Design review: a nanobody against a Carboxydocella DUF4911 domain-containing protein

The target was a DUF4911 domain-containing protein from Carboxydocella, possibly a single domain of it.

Target sequence: MAKRYRGQGGVSTVRPGGHPEEVFLKIKIAPGCIRYLKNILEGYEHLAFMVPLNGREGIVALHTTSSLKNNLIAVLENLPFPVVFLYD

Starting nanobody, numbered sequentially along the chain: QVQLVESGGGLVRPGGSLRLSCAASGSSFYPSLMGWYRQAPGKQRELVARITLSGSTDYADSVKGRFTISRDNAKNAVYLQMNSLKPEDTAVYYCNARKSVRSPTDYWGQGTQVTVSS

This is the structural model for those sequences.
């Protein structure tokens, strides 16, 4: 066991002084709302970027950081259309 | 489909405490809103407390300062810590989950009885 970043065979902790822990949310929205959501997120500096997973079904991944995750969820909860938070 | 399972109800003396738990199972999503309603005999069901996925809370005035709602998003579970219980808190307590804040789709538990009595 040479470094504190290695647990019992894998990476297990956030590294000090490194970049933020990257996370994502998987969500479902009406397909017609995808462009609108993308434009909203682009108005927030560094909050998230969107990757479509299934555009026909309105399923997208929103990539963010662990420190911004709750802020992102709060923004999504206040949008003028339904947002469903899916399991990863 | 989504099923809500409540626990933690019972009989307690005035001034006592109870902790209610509710877990959602069979769900492919994290409910955006989870909460507790209560219904006393002959009365309408009323909001007690609710909490969003991001952690925002809302309480009925009659329970503010005495009840605390919390949730564990990894377990899709919601909890109600009830302190300083009064006889007027006697009711059936129902767990509620909403798929999305802007959606009309609600899910309800079967209820758990809370009785506050000498």
């Amino acid at each position: 066991m040479a470094k504190r970043y290695r647990g019992q065979g894998g990476v297990s902790t956030v590294r000090p002084g490194g970049h933020p822990e990257e996370v994502f949310l998987k969500i479902k929205i009406a397909p017609g709302c995808i462009r609108y959501l993308k434009n909203i997120l682009e108005g927030y500096e560094h909050l998230a970027f969107m990757v479509p997973l299934n555009g026909r079904e309105g399923i997208v991944a929103l990539h963010t950081t662990s420190s911004l995750k709750n802020n992102l969820i709060a923004v999504l909860e206040n949008l003028p259309f339904p947002v469903v938070f899916l399991y990863d | 489909q989504v099923q809500l399972v409540e626990s933690g109800g019972g009989l307690v003396r005035p001034g006592g405490s109870l902790r209610l738990s509710c877990a959602a199972s069979g769900s492919s999503f994290y409910p955006s809103l989870m909460g507790w309603y209560r219904q006393a005999p002959g009365k309408q069901r009323e909001l007690v407390a609710r909490i969003t996925l991001s952690g925002s809370t809302d309480y009925a005035d009659s329970v503010k300062g005495r009840f605390t709602i919390s949730r564990d998003n990894a377990k899709n579970a919601v909890y109600l810590q009830m302190n300083s219980l009064k006889p007027e808190d006697t009711a059936v307590y129902y767990c509620n989950a909403r798929k999305s804040v802007r959606s009309p789709t609600d899910y309800w538990g079967q209820g758990t009885q809370v009785t506050v009595s000498s």

All structures and outcomes below were computed, with each effect judged from a predicted model of the interface and none measured.

The first mutant carried Y30P in the binder's CDR1. Tyr30 had made a backbone-to-backbone hydrogen bond with the target's Phe85 and lain against Phe85, Leu86 and Tyr87. Predicted affinity was far lower than for the starting design, and the complex could not be modelled reliably. Proline has no amide hydrogen and restricts the backbone, so it probably disturbed the pairing with this target strand as well as removing the aromatic surface.

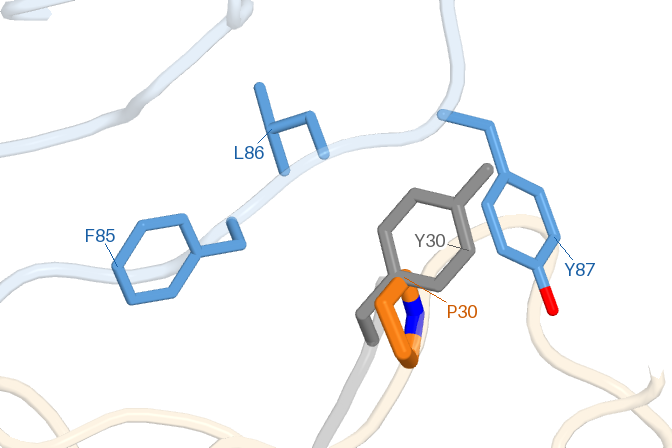
Y30P overlaid on the earlier pose near Phe85, Leu86 and Tyr87, with the old side chain gray, the new one orange and target residues blue. The close-ups each come from a single predicted structure, whose polar contacts are dashed; the text counts only contacts that most of the models share.

S27A in CDR1 was combined with S54W in CDR2. Ser27 had only grazed the target's Tyr87, whereas Ser54 sat against the helical Ile73 and Ala74 and hydrogen-bonded to Glu77 through both backbone and side chain. The pair brought a large predicted loss and no dependable binding mode. Tryptophan was the likelier cause, being bulky for a site so close to the helix, though neither swap was tested alone.

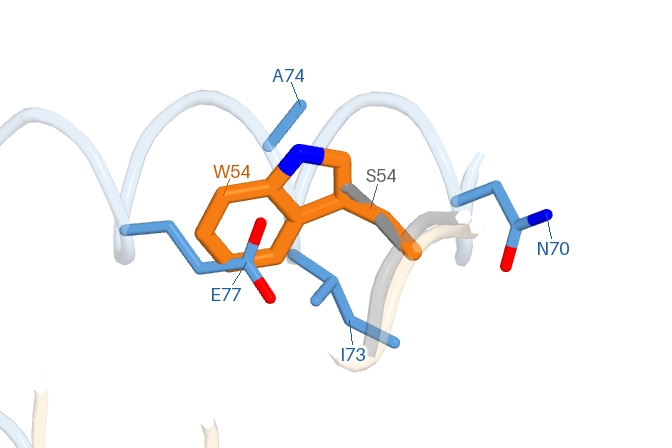
S54W overlaid on the earlier pose beside the target's Asn70, Ile73, Ala74 and Glu77.

L53F changed a CDR2 leucine that rested on the target's Ile73 and Phe85 while its backbone bonded to Glu77. Predicted affinity was much lower, with the binder's placement left uncertain. Phenylalanine is also hydrophobic, so the trouble was probably shape: a rigid ring may not fit between the target's helix and strand.

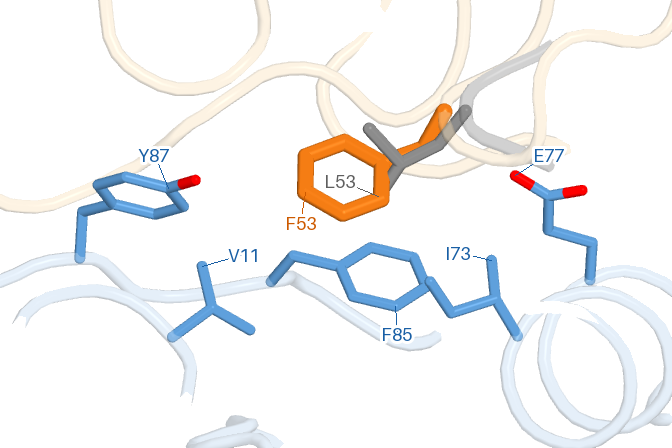
L53F with the target's Ile73, Glu77, Phe85 and Tyr87.

Another mutant joined Y30S with T52V. Tyr30 had covered the target's Phe85 to Tyr87, and Thr52 in CDR2 had hydrogen-bonded to the target's Glu77. A large predicted loss followed, and no trustworthy complex emerged. Serine gives up most of tyrosine's surface, while valine keeps threonine's shape without its hydroxyl; either change could have contributed.

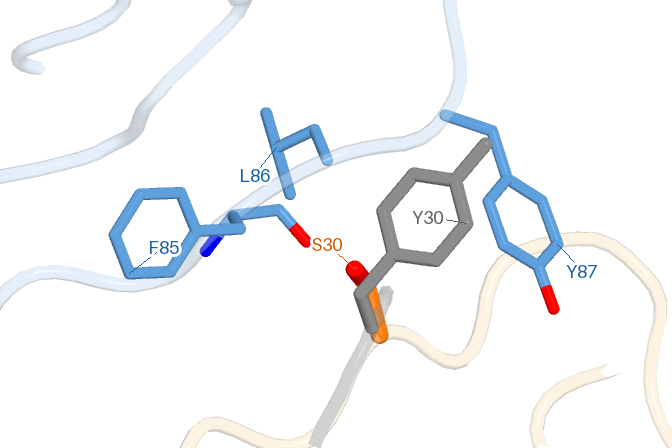
Y30S overlaid on the earlier pose beside the target's Phe85, Leu86 and Tyr87.

L53W was paired with R102M in CDR3. Leu53 had bridged the target's Ile73 and Phe85, and Arg102 had lain along its Pro80, Phe81 and Pro82 loop, bonding to the Leu79 backbone. Predicted affinity was far lower, and the model found no convincing arrangement. Since phenylalanine alone had been unfavorable at 53, the larger tryptophan was a plausible cause, leaving methionine's effect unknown.

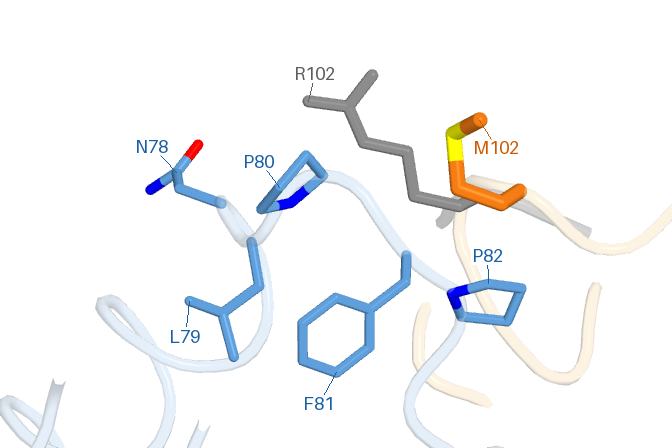
R102M overlaid on the earlier pose along the target's Asn78 to Pro82.

S32H and S54N replaced serines in CDR1 and CDR2. Ser32 had been in faint contact with the target's Glu77, Val83 and Phe85, and Ser54 had nestled by its Ile73, Ala74 and Glu77. The predicted loss was large, with no reliable placement. Both replacements are polar but bigger than serine, which suggested crowding at one or both sites.

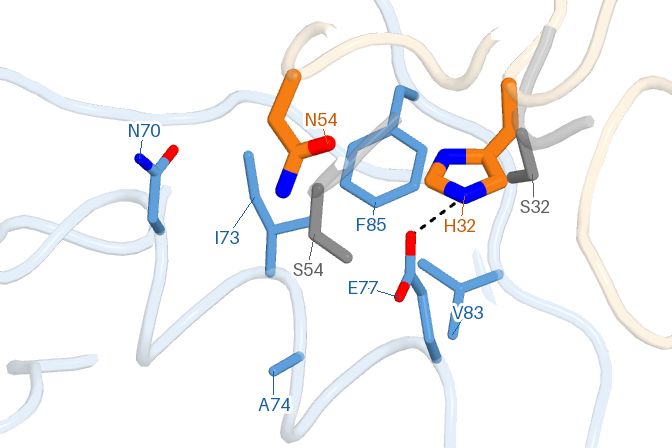
S32H and S54N with the target's Ile73, Ala74, Glu77, Val83 and Phe85.

Y30L put an aliphatic side chain where the binder's tyrosine had spanned the target's Phe85, Leu86 and Tyr87. Predicted affinity was lower. Leu30 kept the backbone bond with Phe85 and still met Tyr87, but no longer lay against Phe85 or Leu86. Backbone pairing therefore seemed to be only part of this position's job, with the broad ring supplying coverage that leucine could not.

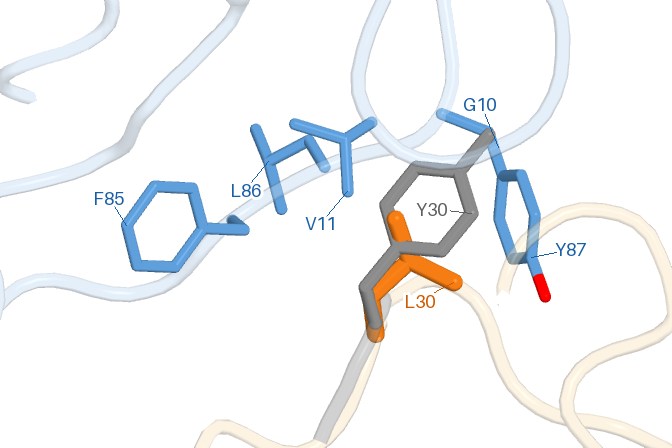
Y30L with the target's Phe85, Leu86 and Tyr87.

L53R introduced a charge where the binder's leucine had met the target's Ile73 and Phe85, close to Glu77. This produced a large predicted loss and left the binding mode unresolved. Any attraction to the glutamate was apparently outweighed by the cost of fitting a long, charged side chain into a hydrophobic spot.

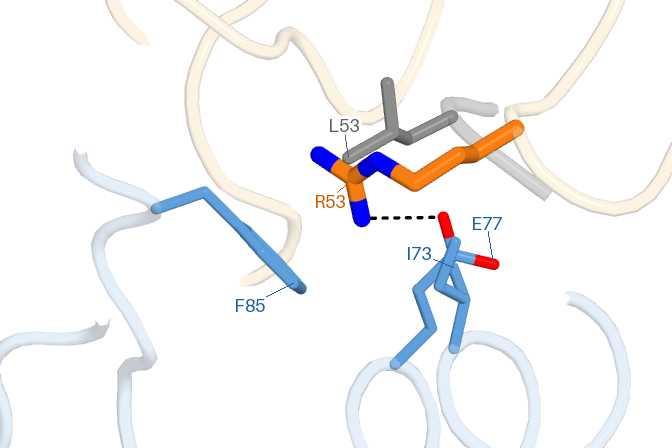
L53R with the target's Ile73, Glu77 and Phe85.

S27M and T52L came together, replacing the binder serine that brushed the target's Tyr87 and the threonine that bonded to its Glu77. Predicted affinity was essentially unchanged, so the starting design remained the current lead. Met27 made a backbone hydrogen bond to Tyr87, the binder's Ser28 lost its own, and Leu52 leaned against Glu77. The Thr52 hydrogen bond thus looked dispensable, although opposing effects could have cancelled.

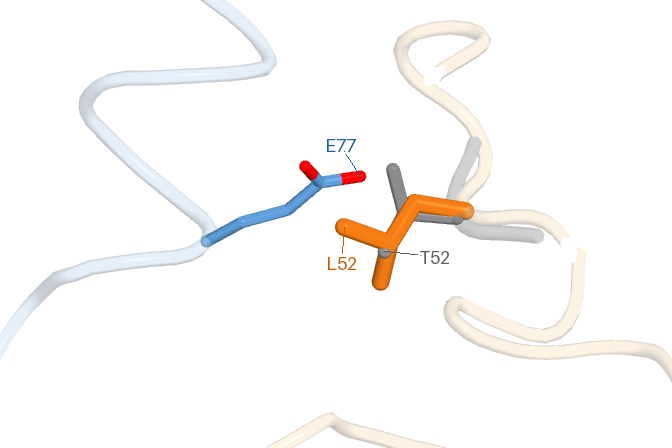
T52L beside the target's Glu77.

S100M and V101F altered neighbors in CDR3. Ser100 had touched the target's Pro82 and bonded to its Val83 backbone, while Val101 had rested against its Glu77. Predicted affinity was far lower, and the binder had no well-defined position. Losing the hydroxyl and adding bulk at both sites may have kept CDR3 from lying close to the target loop.

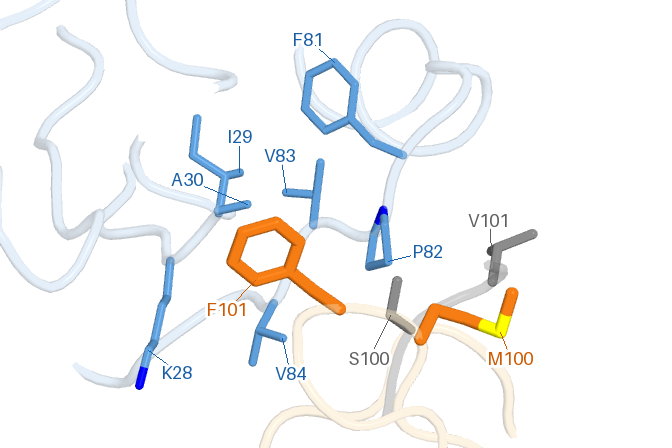
S100M and V101F overlaid on the earlier pose near the target's Phe81, Pro82, Val83 and Val84.

P31L replaced a CDR1 proline that had no persistent contact with the target. It gave a predicted gain and became the current lead. Leu31 made no lasting contact either. Elsewhere, the binder's Arg102 gained a hydrogen bond to the target's Asn78 backbone, while the bonds from binder Ser28 to target Tyr87 and from binder Ser100 to target Val83 disappeared. These contacts did not explain the gain; a less constrained backbone beside Tyr30 was one possibility.

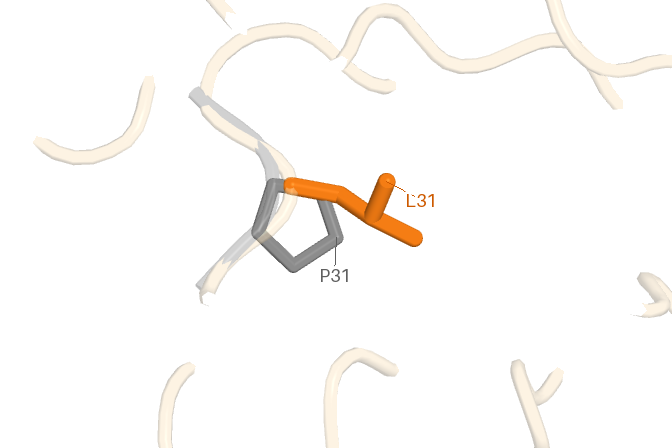
P31L, with no target residue near enough to be drawn.

F29V and R102I were made on that lead. The binder's Phe29 had contacted the target's Val84, and Arg102 had bonded to the Asn78 and Leu79 backbones while touching Phe81 and Pro82. Predicted affinity was higher, and both swaps were carried forward. Val29 reached the target's Leu86 as well as Val84, and Ile102 covered Pro80, Phe81 and Pro82 without the arginine's hydrogen bonds. The binder also lost a Ser54 backbone bond to target Asn70 and the contact of Lys99 with target Val84. Compact hydrophobic side chains seemed to suit these nonpolar surfaces, though the credit could not be divided.

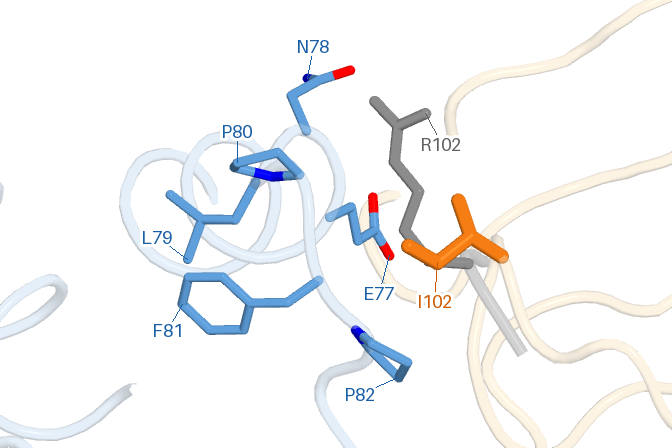
R102I along the target's Glu77 to Pro82.

Y30M and L53R changed the binder residues flanking the target's Phe85: Tyr30, which also met Leu86 and Tyr87, and Leu53, which also met Ile73. Against the current lead, the predicted loss was large, and no credible complex was obtained. Arginine at 53 had already been damaging alone, so little could be learned about methionine at 30.

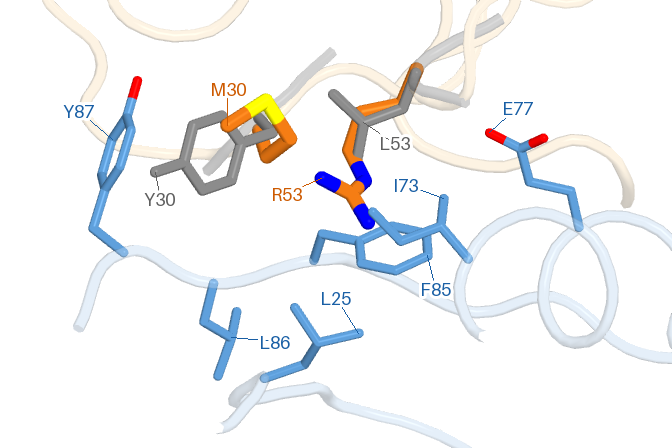
Y30M and L53R overlaid on the earlier pose near the target's Ile73, Glu77 and Phe85 to Tyr87.

Y30N was tried with V101I. The binder's tyrosine had lain along the target's Phe85 to Tyr87, and its valine against Glu77. Predicted affinity was much lower, with the docking uncertain. Small, polar asparagine probably could not replace the ring, in line with earlier swaps at 30, and the modest enlargement at 101 could not be judged separately.

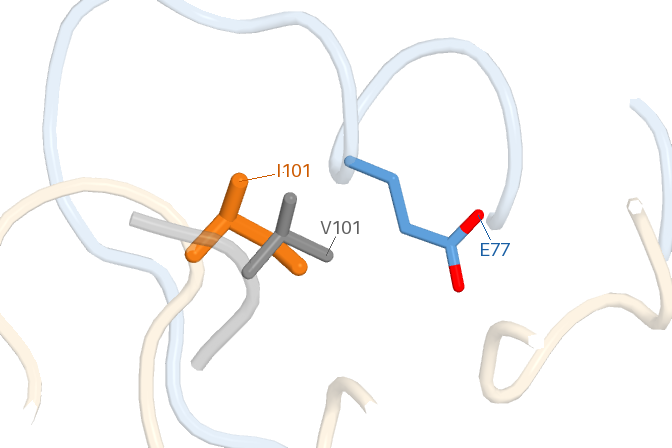
V101I overlaid on the earlier pose beside the target's Glu77.

V29I and S100N each enlarged a binder residue a little. Val29 had contacted the target's Val84 and Leu86; Ser100 had touched its Pro82 and, in the current lead, again bonded to its Val83 backbone. The result was a large predicted loss. Ile29 retained only Val84, and Asn100 kept Pro82 but lost the hydrogen bond. Both sites may have been closely fitted already, though either swap could have caused most of the damage.

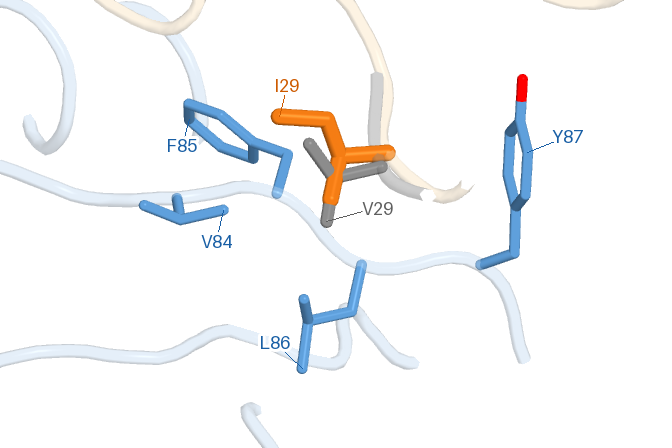
V29I with the target's Val84, Phe85, Leu86 and Tyr87.

L53F returned alongside K99S in CDR3. Leu53 still sat on the target's Ile73 and Phe85, while Lys99 only skimmed its Val83 and Val84. Predicted affinity was far lower, and the model settled on no reliable pose. This echoed L53F alone, suggesting that the ring remained a poor fit whatever the serine did.

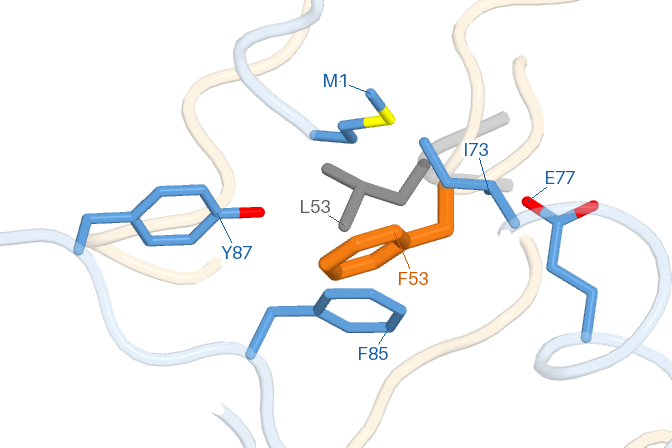
L53F with the target's Ile73, Glu77, Phe85 and Tyr87.

S28T in CDR1 accompanied L53I. Ser28 had been in marginal contact with the target's Tyr87, and Leu53 had met its Ile73 and Phe85, with a backbone bond to Glu77. A predicted gain made this mutant the current lead. Thr28 and Ile53 kept their predecessors' contacts, and the binder's Ser54 regained its backbone bond to the target's Asn70. Isoleucine preserves leucine's size and hydrophobicity, and its different branching may have seated CDR2 better, but a contribution from threonine could not be excluded.

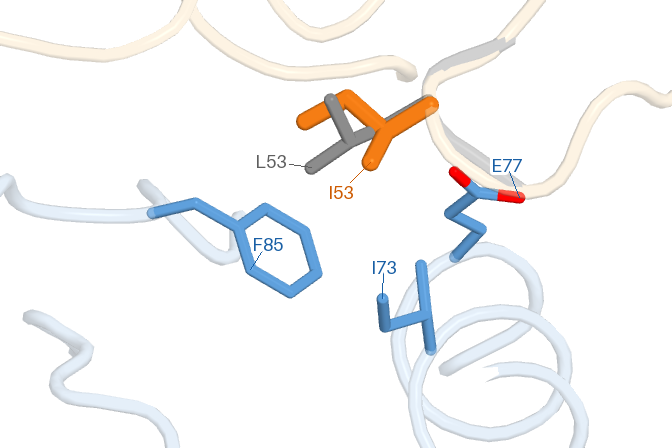
L53I with the target's Ile73, Glu77 and Phe85.

V29I was then paired with S54Y. The binder's Val29 had touched the target's Val84 and Leu86, with a backbone bond to Tyr87; Ser54 had bonded to its Asn70 and Glu77 while abutting Ile73 and Ala74. Predicted affinity was much lower, and no arrangement could be trusted. Tyrosine probably crowded the helix, although isoleucine at 29 had also featured in an earlier large loss.

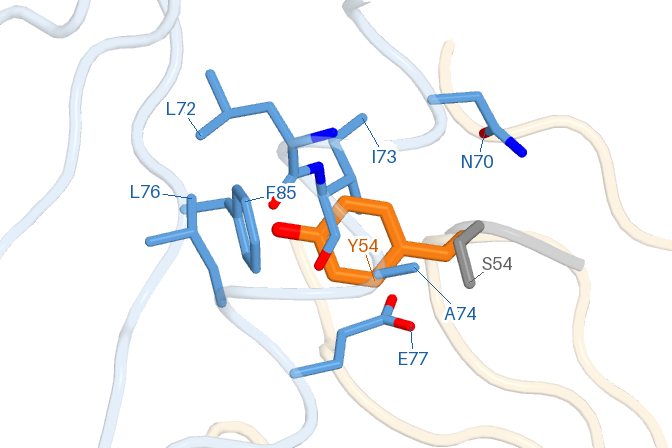
S54Y overlaid on the earlier pose near the target's Asn70, Ile73, Ala74 and Glu77.

Y30R and I102R placed arginines where the binder's Tyr30 had covered the target's Phe85 to Tyr87 and its Ile102 had covered Pro80 to Pro82. The predicted loss was large, and the complex was poorly defined. Arg102 had been compatible with a defined interface in earlier designs, so removing the Tyr30 ring was the likelier main cause.

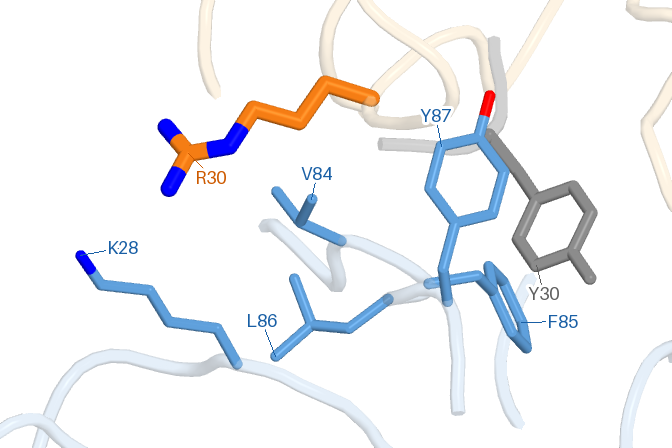
Y30R overlaid on the earlier pose beside the target's Val84, Phe85, Leu86 and Tyr87.

The best design overall carried S28T, F29V, P31L, L53I and R102I. Its predicted affinity was far higher than the starting design's, and its interface was modelled with confidence.

Final nanobody: QVQLVESGGGLVRPGGSLRLSCAASGSTVYLSLMGWYRQAPGKQRELVARITISGSTDYADSVKGRFTISRDNAKNAVYLQMNSLKPEDTAVYYCNARKSVISPTDYWGQGTQVTVSS

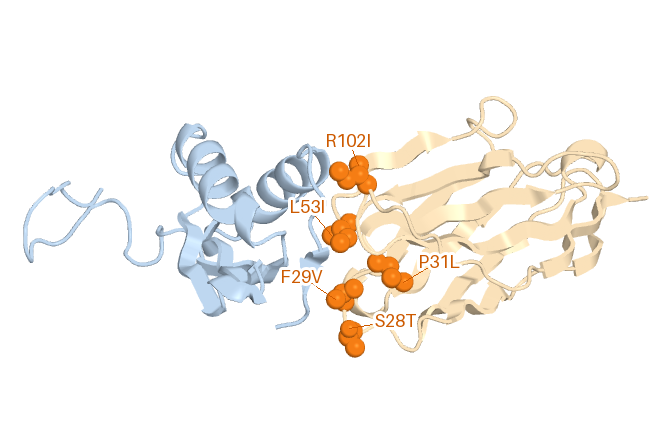
The whole final complex, with the target pale blue, the binder pale orange and side chains that differ from the start shown as orange spheres.

Along the target's Val84 to Tyr87 stretch, the predictions favored tyrosine at binder position 30, combining backbone pairing with broad aromatic contact. Every mutant that replaced it had lower predicted affinity, though other aromatics went untested. Valine suited position 29, and leucine was preferred to proline at 31 despite making no steady contact. The binder's framework Asn76 also bonded to the target's Tyr87 but was never varied.

Against the target's helix, the predictions favored a medium-sized aliphatic residue at binder position 53, between Ile73 and Phe85, and a small serine at 54, bonding to Asn70 and Glu77. Position 52 looked more forgiving. Along the target's Pro80 to Val83 loop, the best design used serine at binder position 100 and hydrophobic isoleucine at 102, with Val101 against the target's Glu77.

The predictions argued against losing the ring at binder position 30, placing aromatics or arginine at 53, and enlarging 54, 100 or 101, or going from valine to isoleucine at 29. The cautions about 29, 54, 100 and 101 rested only on paired swaps. Overall, the models favored keeping Tyr30 and the small serines, and fitting compact hydrophobic side chains around them.